# Nanobody designs against a Nocardia EndoU domain-containing protein

Target, possibly one domain of the protein: MPNKTEFPDTDDWEDDKIIDRIVDVAKNPDQPPVLQDNGNWKVNGTRNGVQIEVIVAPDGSVVTGYPIGGEGVVRNDANGDPIK

Starting nanobody, numbered sequentially: EVQLVESGGGLVQPGGSLRLSCTTSTSIFDFNSLGWYRQAPGKQRELVASITSSGSTNYADSMKGRFTISRDNARNTVFLEMNNLTTEDTAVYYCNARIGIGGDSSLDYWGQGTQVTVSS

All structures and effects on binding were computed, not measured.

## Round 1: alanine in place of Ser54 and Gly102, glycine in place of Ser105

This variant was predicted to bind worse than the starting design and could not be placed reliably on the target. The serines, in CDR2 and CDR3, had made no steady contact, but Gly102 in CDR3 had formed a backbone hydrogen bond with target Gly65. A side chain there may have hindered that close approach.

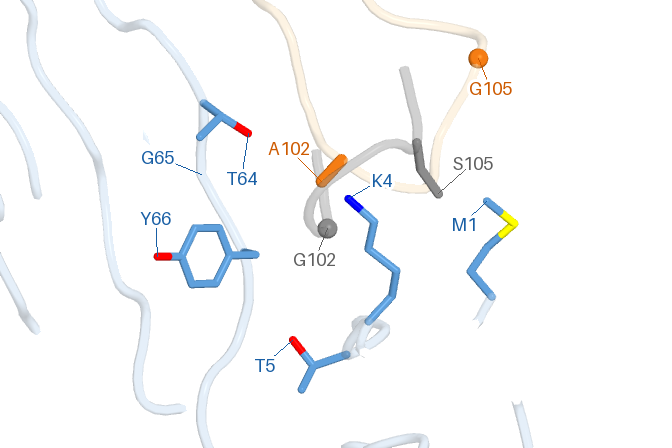
Alanine in place of Gly102 and glycine in place of Ser105 near target Met1, Thr64 and Gly65, with old side chains gray, new ones orange and target residues blue. The close-ups each come from a single predicted structure, whose polar contacts are dashed; the text goes by what most predictions agree on, which may be fewer bonds.

## Round 2: tyrosine in place of Phe31, valine in place of Ser56, asparagine in place of Asp104

Predicted affinity decreased, and the binding position became uncertain. With one swap in each CDR, only Asp104 had held a steady contact, against target Met1. Asparagine removed its charge, but the cause of the decline remained unclear.

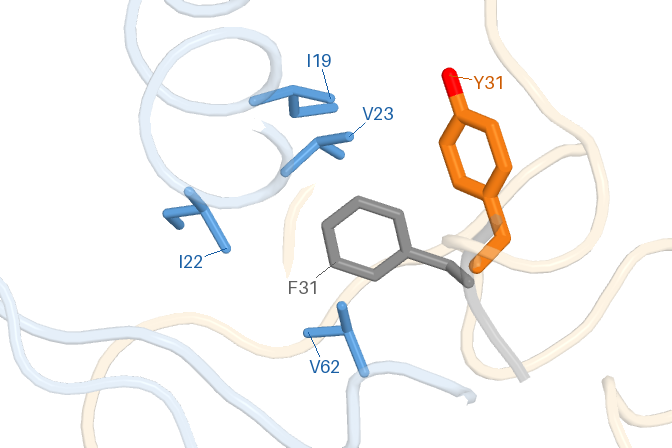
Tyrosine in place of Phe31 near target Ile19, Ile22, Val23 and Val62.

## Round 3: glycine in place of Thr52, asparagine in place of Gly102, leucine in place of Asp104

The design ranked worse, again without a dependable model of the complex. Thr52 in CDR2 had no lasting contact, so the CDR3 swaps were the likelier cause: they altered the residues that met target Gly65 and Met1.

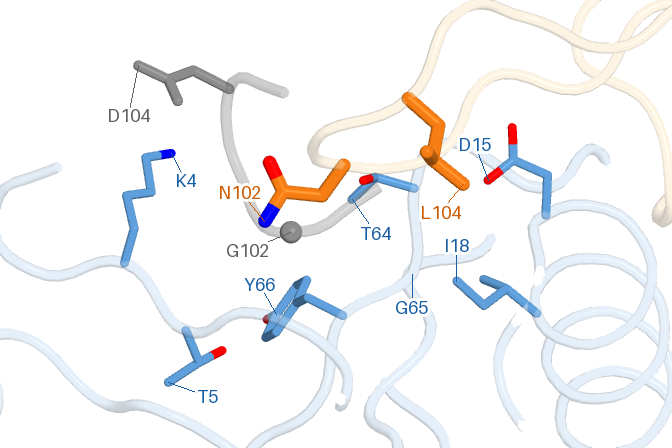
Asparagine in place of Gly102 and leucine in place of Asp104 near target Lys4, Ile18 and Gly65.

## Round 4: leucine in place of Ser27 and Ser56, glycine in place of Ser54

A weaker binder was expected, and no convincing pose emerged. None of these CDR1 and CDR2 serines had touched the target consistently, so the contacts offered no explanation. The starting design was retained.

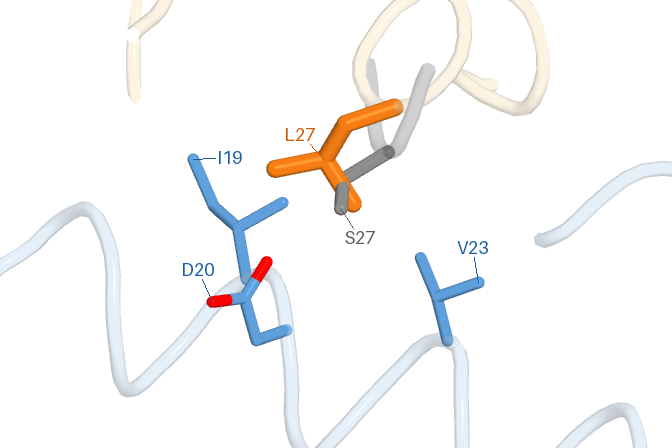
Leucine in place of Ser27 near target Ile19, Asp20 and Val23.

## Round 5: tyrosine in place of Phe29, threonine in place of Ser54, arginine in place of Tyr109

Predicted affinity increased greatly, and all three swaps were carried forward. The nanobody shifted on the target. In CDR1, where Phe29 had lacked a steady contact, Tyr29 packed against target Ser61 and took over from binder Asp30 the backbone hydrogen bond to target Val62.

In CDR3, Tyr109 had only grazed target Asp15 and Ile19. Positively charged Arg109 suited this acidic area, forming salt bridges with target Asp16 and Asp20 and a hydrogen bond to the Asp16 backbone. Thr54 made no steady contact, while framework Val2 gained contacts with target Asp20 and Val23.

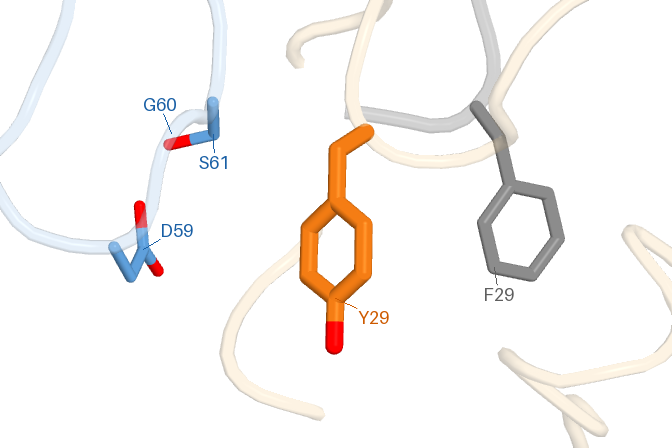
Tyrosine in place of Phe29 near target Asp59, Gly60 and Ser61, with the old binder laid onto the new pose.

## Round 6: serine in place of Thr26, tryptophan in place of Tyr29, histidine in place of Arg109

This combination was predicted to bind much worse than the best design so far. Ser26 in CDR1 lost threonine's packing on target Val23, and the bulkier Trp29 only brushed target Gly60 and Val62, without the backbone bond. His109, shorter than arginine and mostly uncharged, rested on target Ile19 but formed neither salt bridge.

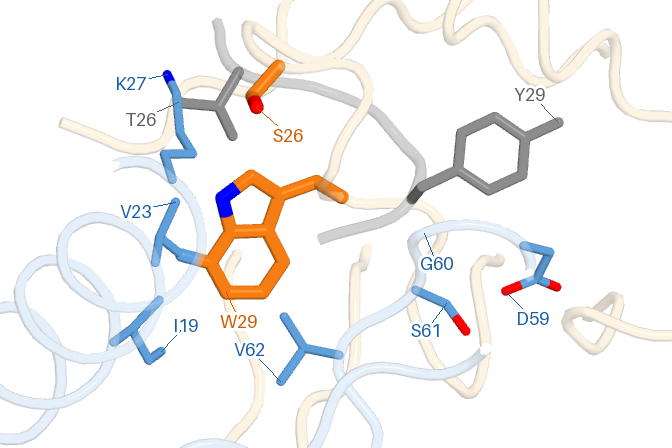
Tryptophan in place of Tyr29 and serine in place of Thr26 near target Val23, Lys27, Ser61 and Val62.

## Round 7: serine in place of Tyr29, valine in place of Asp30

Predicted affinity was essentially unchanged, and the swaps were not kept. Ser29 gave up the ring's packing but bonded backbone to backbone with target Ser61. Val30 lost aspartate's salt bridge to target Lys27, still packed on target Val23, and assumed the backbone bond to target Val62. With other hydrogen bonds also rearranged, gains and losses apparently balanced.

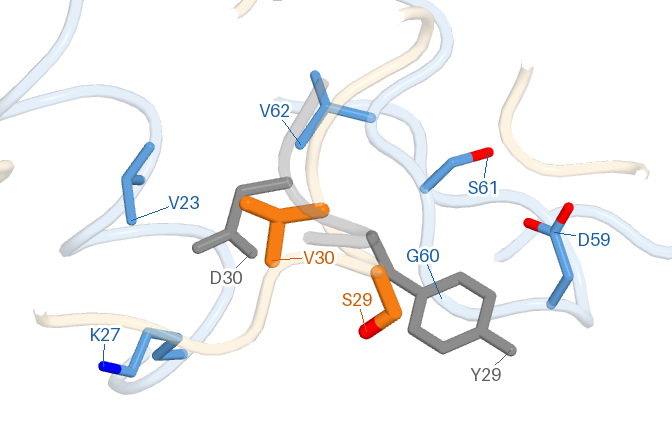
Valine in place of Asp30 and serine in place of Tyr29 near target Val23, Lys27, Ser61 and Val62.

## Round 8: histidine in place of Ser105, phenylalanine in place of Leu107

The variant ranked far worse and had no reliable pose. Ser105 had scarcely reached target Met1, whereas Leu107 in CDR3 had packed against Asp15, Ile18 and Ile19 on the target helix. A rigid ring may have fitted that site poorly.

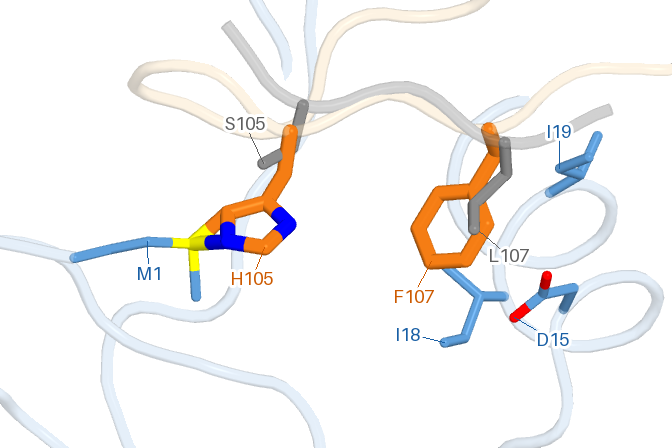
Phenylalanine in place of Leu107 and histidine in place of Ser105 near target Met1, Asp15, Ile18 and Ile19.

## Round 9: isoleucine in place of Thr26, phenylalanine in place of Tyr29, asparagine in place of Asp108

These swaps were expected to give a much weaker binder. Phe29, lacking only tyrosine's hydroxyl, held neither target Ser61 nor Val62. Ile26 only skimmed target Val23, and binder Asp30 lost its contacts with target Val23 and Lys27. Position 108 in CDR3 stayed peripheral, which pointed to a loosened CDR1 as the main cost.

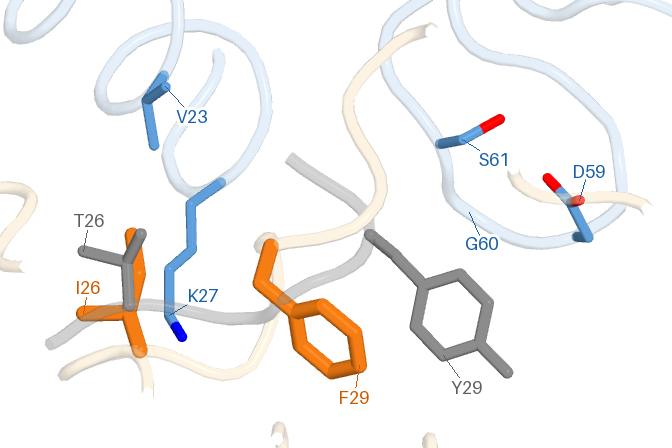
Phenylalanine in place of Tyr29 and isoleucine in place of Thr26 near target Val23, Lys27 and Ser61.

## Round 10: serine in place of Asn32, tyrosine in place of Gly100

The pair was predicted to bind better and became the best design so far. In CDR3, Tyr100 preserved glycine's backbone hydrogen bonds with target Thr64 and Gly65 and added packing on Thr64. In CDR1, Ser32 kept asparagine's bond to the target Val63 backbone but not the one to Val62. Binder Tyr29 also reached target Asp59, while binder Val2 lost its contacts. The added packing plausibly outweighed those losses, although neither swap was tested alone.

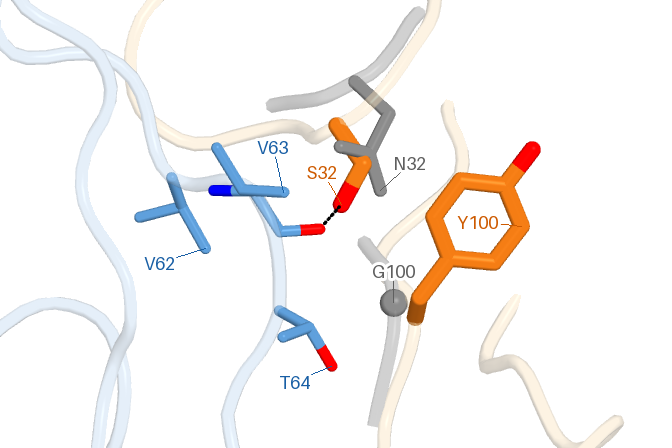
Tyrosine in place of Gly100 and serine in place of Asn32 near target Val62, Val63 and Thr64.

## Round 11: valine in place of Ser32, asparagine in place of Ile99, tyrosine in place of Ile101

Predicted affinity decreased sharply, leaving no trustworthy pose. Valine could not supply serine's side-chain hydrogen bond to target Val63. In CDR3, polar asparagine replaced a residue that had packed on hydrophobic target Ile19, Ile22 and Val62, and tyrosine added bulk where Ile101 had lightly touched target Phe7 and Ile18. Any of these could have contributed.

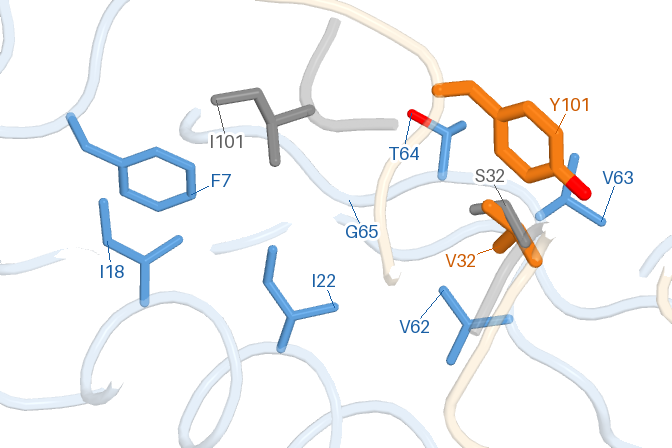
Tyrosine in place of Ile101 and valine in place of Ser32, laid onto the earlier pose, near target Phe7, Ile18 and Val63.

## Round 12: threonine in place of Ser33, leucine in place of Ile99, tryptophan in place of Arg109

A stronger binder was expected, and all three swaps were adopted. Trp109 gave up the remaining salt bridge to target Asp16 but hydrogen-bonded to that residue and packed on target Asp15 and Ile19. Leu99 packed only on target Ile19, a narrower contact than isoleucine's, and position 33 in CDR1 still had no steady partner.

Binder Phe31 and Ile101 settled against target Ile19 and Phe7, respectively, although binder Asp30 lost its salt bridge and Leu107 withdrew from target Ile19. Improved hydrophobic packing may have outweighed the lost charge pairs.

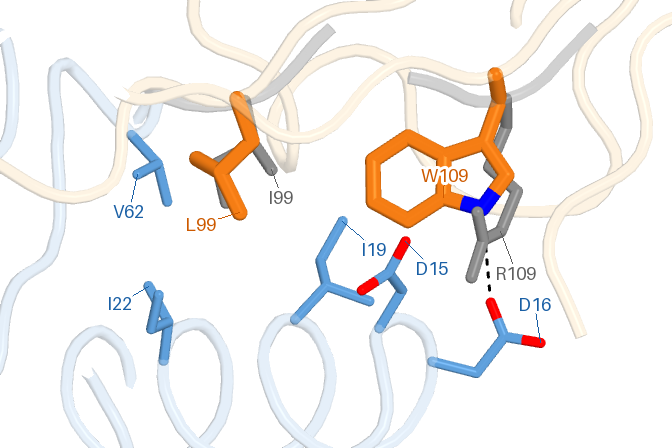
Tryptophan in place of Arg109 and leucine in place of Ile99 near target Asp15, Asp16 and Ile19.

## Round 13: serine in place of Gly102, methionine in place of Leu107

The design ranked worse. Ser102 packed on target Lys4, where glycine had lightly touched target Thr64 to Tyr66. Met107 kept leucine's contacts with target Asp15 and Ile18 and added Ile19. These gains did not explain the decline, though CDR3 may have needed glycine's backbone freedom.

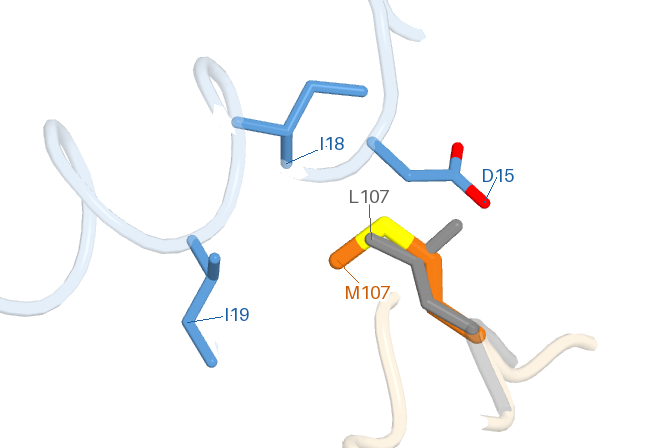
Methionine in place of Leu107 near target Asp15, Ile18 and Ile19.

## Round 14: leucine in place of Ser32, phenylalanine in place of Ser53, valine in place of Ile101

This variant was predicted to bind much worse and could not be positioned with confidence. Leucine removed the hydroxyl that had bonded to target Val63, and valine shortened the side chain resting on target Phe7. Phenylalanine may also have crowded the target loop around Asp59 and Ser61, which Ser53 in CDR2 had just brushed.

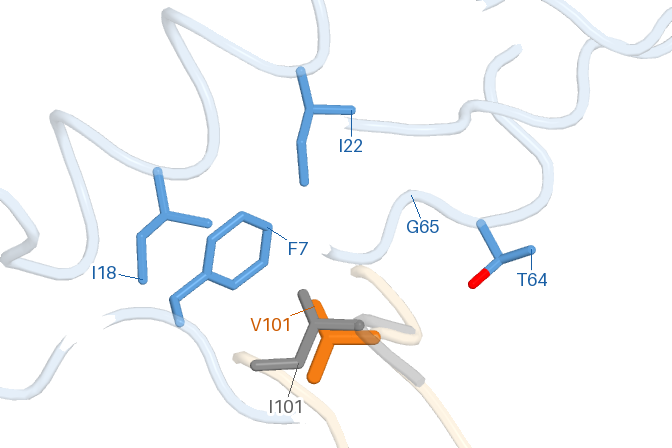
Valine in place of Ile101, laid onto the earlier pose, near target Phe7, Ile18 and Ile22.

## Round 15: phenylalanine in place of Tyr29, aspartate in place of Tyr100

Predicted affinity decreased steeply, with no reliable complex. Tyr29 had engaged target Asp59, Ser61 and Val62, and phenylalanine there had already featured in a poor result in round 9. Aspartate may have added a penalty by placing charge beside the backbone bonds to target Thr64 and Gly65.

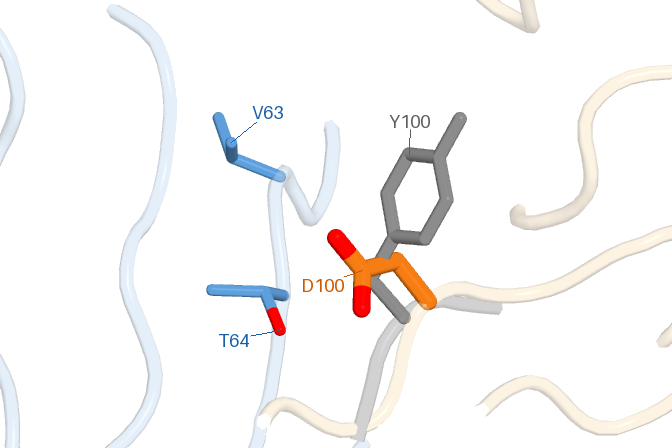
Aspartate in place of Tyr100 near target Val63 and Thr64.

## Round 16: asparagine in place of Thr54, isoleucine in place of Leu107

The variant ranked about level with the best design so far, which was retained. Ile107 packed on target Asp15 and Ile18 just as leucine had, consistent with their similar size and character. Asn54 lost only a faint touch on target Ala57, and binder Asp104 gained packing on target Met1.

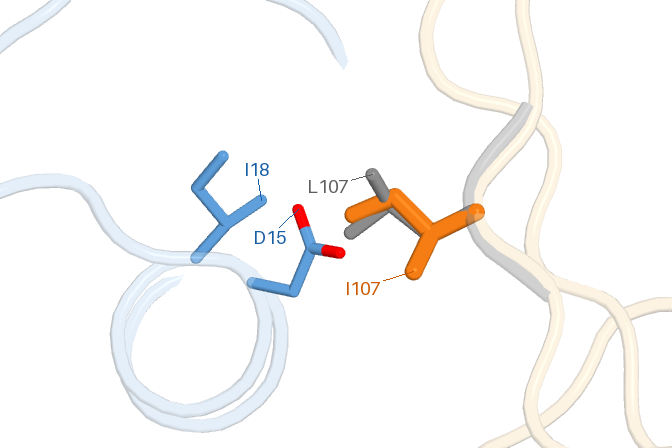
Isoleucine in place of Leu107 near target Asp15 and Ile18.

## Round 17: phenylalanine in place of Leu99, leucine in place of Tyr100, tyrosine in place of Ser105

These CDR3 swaps were predicted to bind far worse. Phe99 reached beyond target Ile19 to Ile22, Val62 and Thr64, and Tyr105 gained packing on target Met1. However, Leu100 kept the backbone bond to target Thr64 while losing the one to Gly65, and binder Tyr29 left target Asp59. The extra bulk may have disturbed the loop's alignment with the target strand.

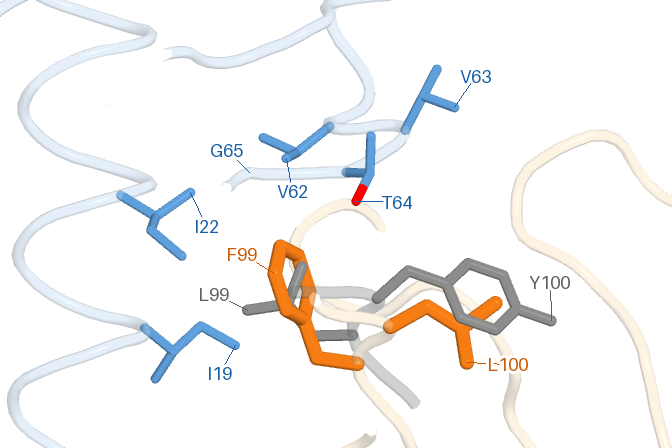
Phenylalanine in place of Leu99 and leucine in place of Tyr100 near target Ile19, Val62, Thr64 and Gly65.

## The final design and what the target favors

The round 12 design was the best overall, with a confidently modelled interface and a predicted affinity far above that of the start. It carried the new residues Tyr29, Ser32, Thr33, Thr54, Leu99, Tyr100 and Trp109.

Final sequence: EVQLVESGGGLVQPGGSLRLSCTTSTSIYDFSTLGWYRQAPGKQRELVASITSTGSTNYADSMKGRFTISRDNARNTVFLEMNNLTTEDTAVYYCNARLYIGGDSSLDWWGQGTQVTVSS

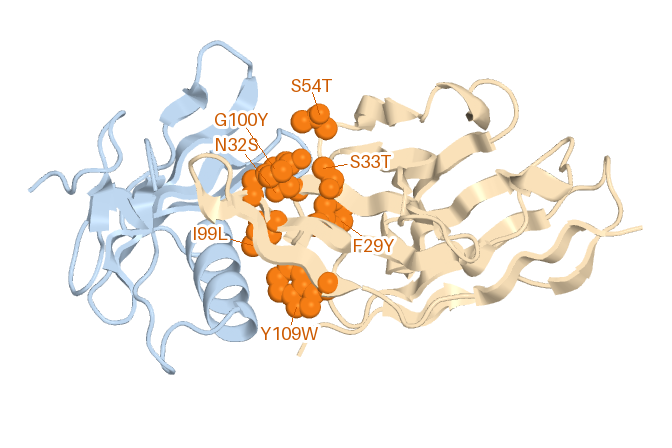
The final complex, with the target pale blue, the binder pale orange and side chains that differ from the start as orange spheres.

The predictions favored hydrogen bonds along target Val62 to Gly65, made by the backbones of binder Tyr29 and Tyr100 and by a small polar side chain at 32. They also favored hydrophobic cover for the target helix. Binder Phe31, Leu99 and Trp109 met target Ile19, leucine or isoleucine at 107 met Asp15 and Ile18, and Ile101 reached nearby Phe7. At binder position 109, the preferred side chains, arginine and tryptophan, were long and could bond to target Asp16.

Because swaps were always combined, the features to avoid remained inferences. The predictions disfavored designs with phenylalanine or tryptophan at binder position 29, hydrophobic residues at 32, aspartate or leucine at 100, asparagine at 99, phenylalanine at 99 or 107, or a replacement for Gly102. Extra contacts alone did not ensure better predicted binding.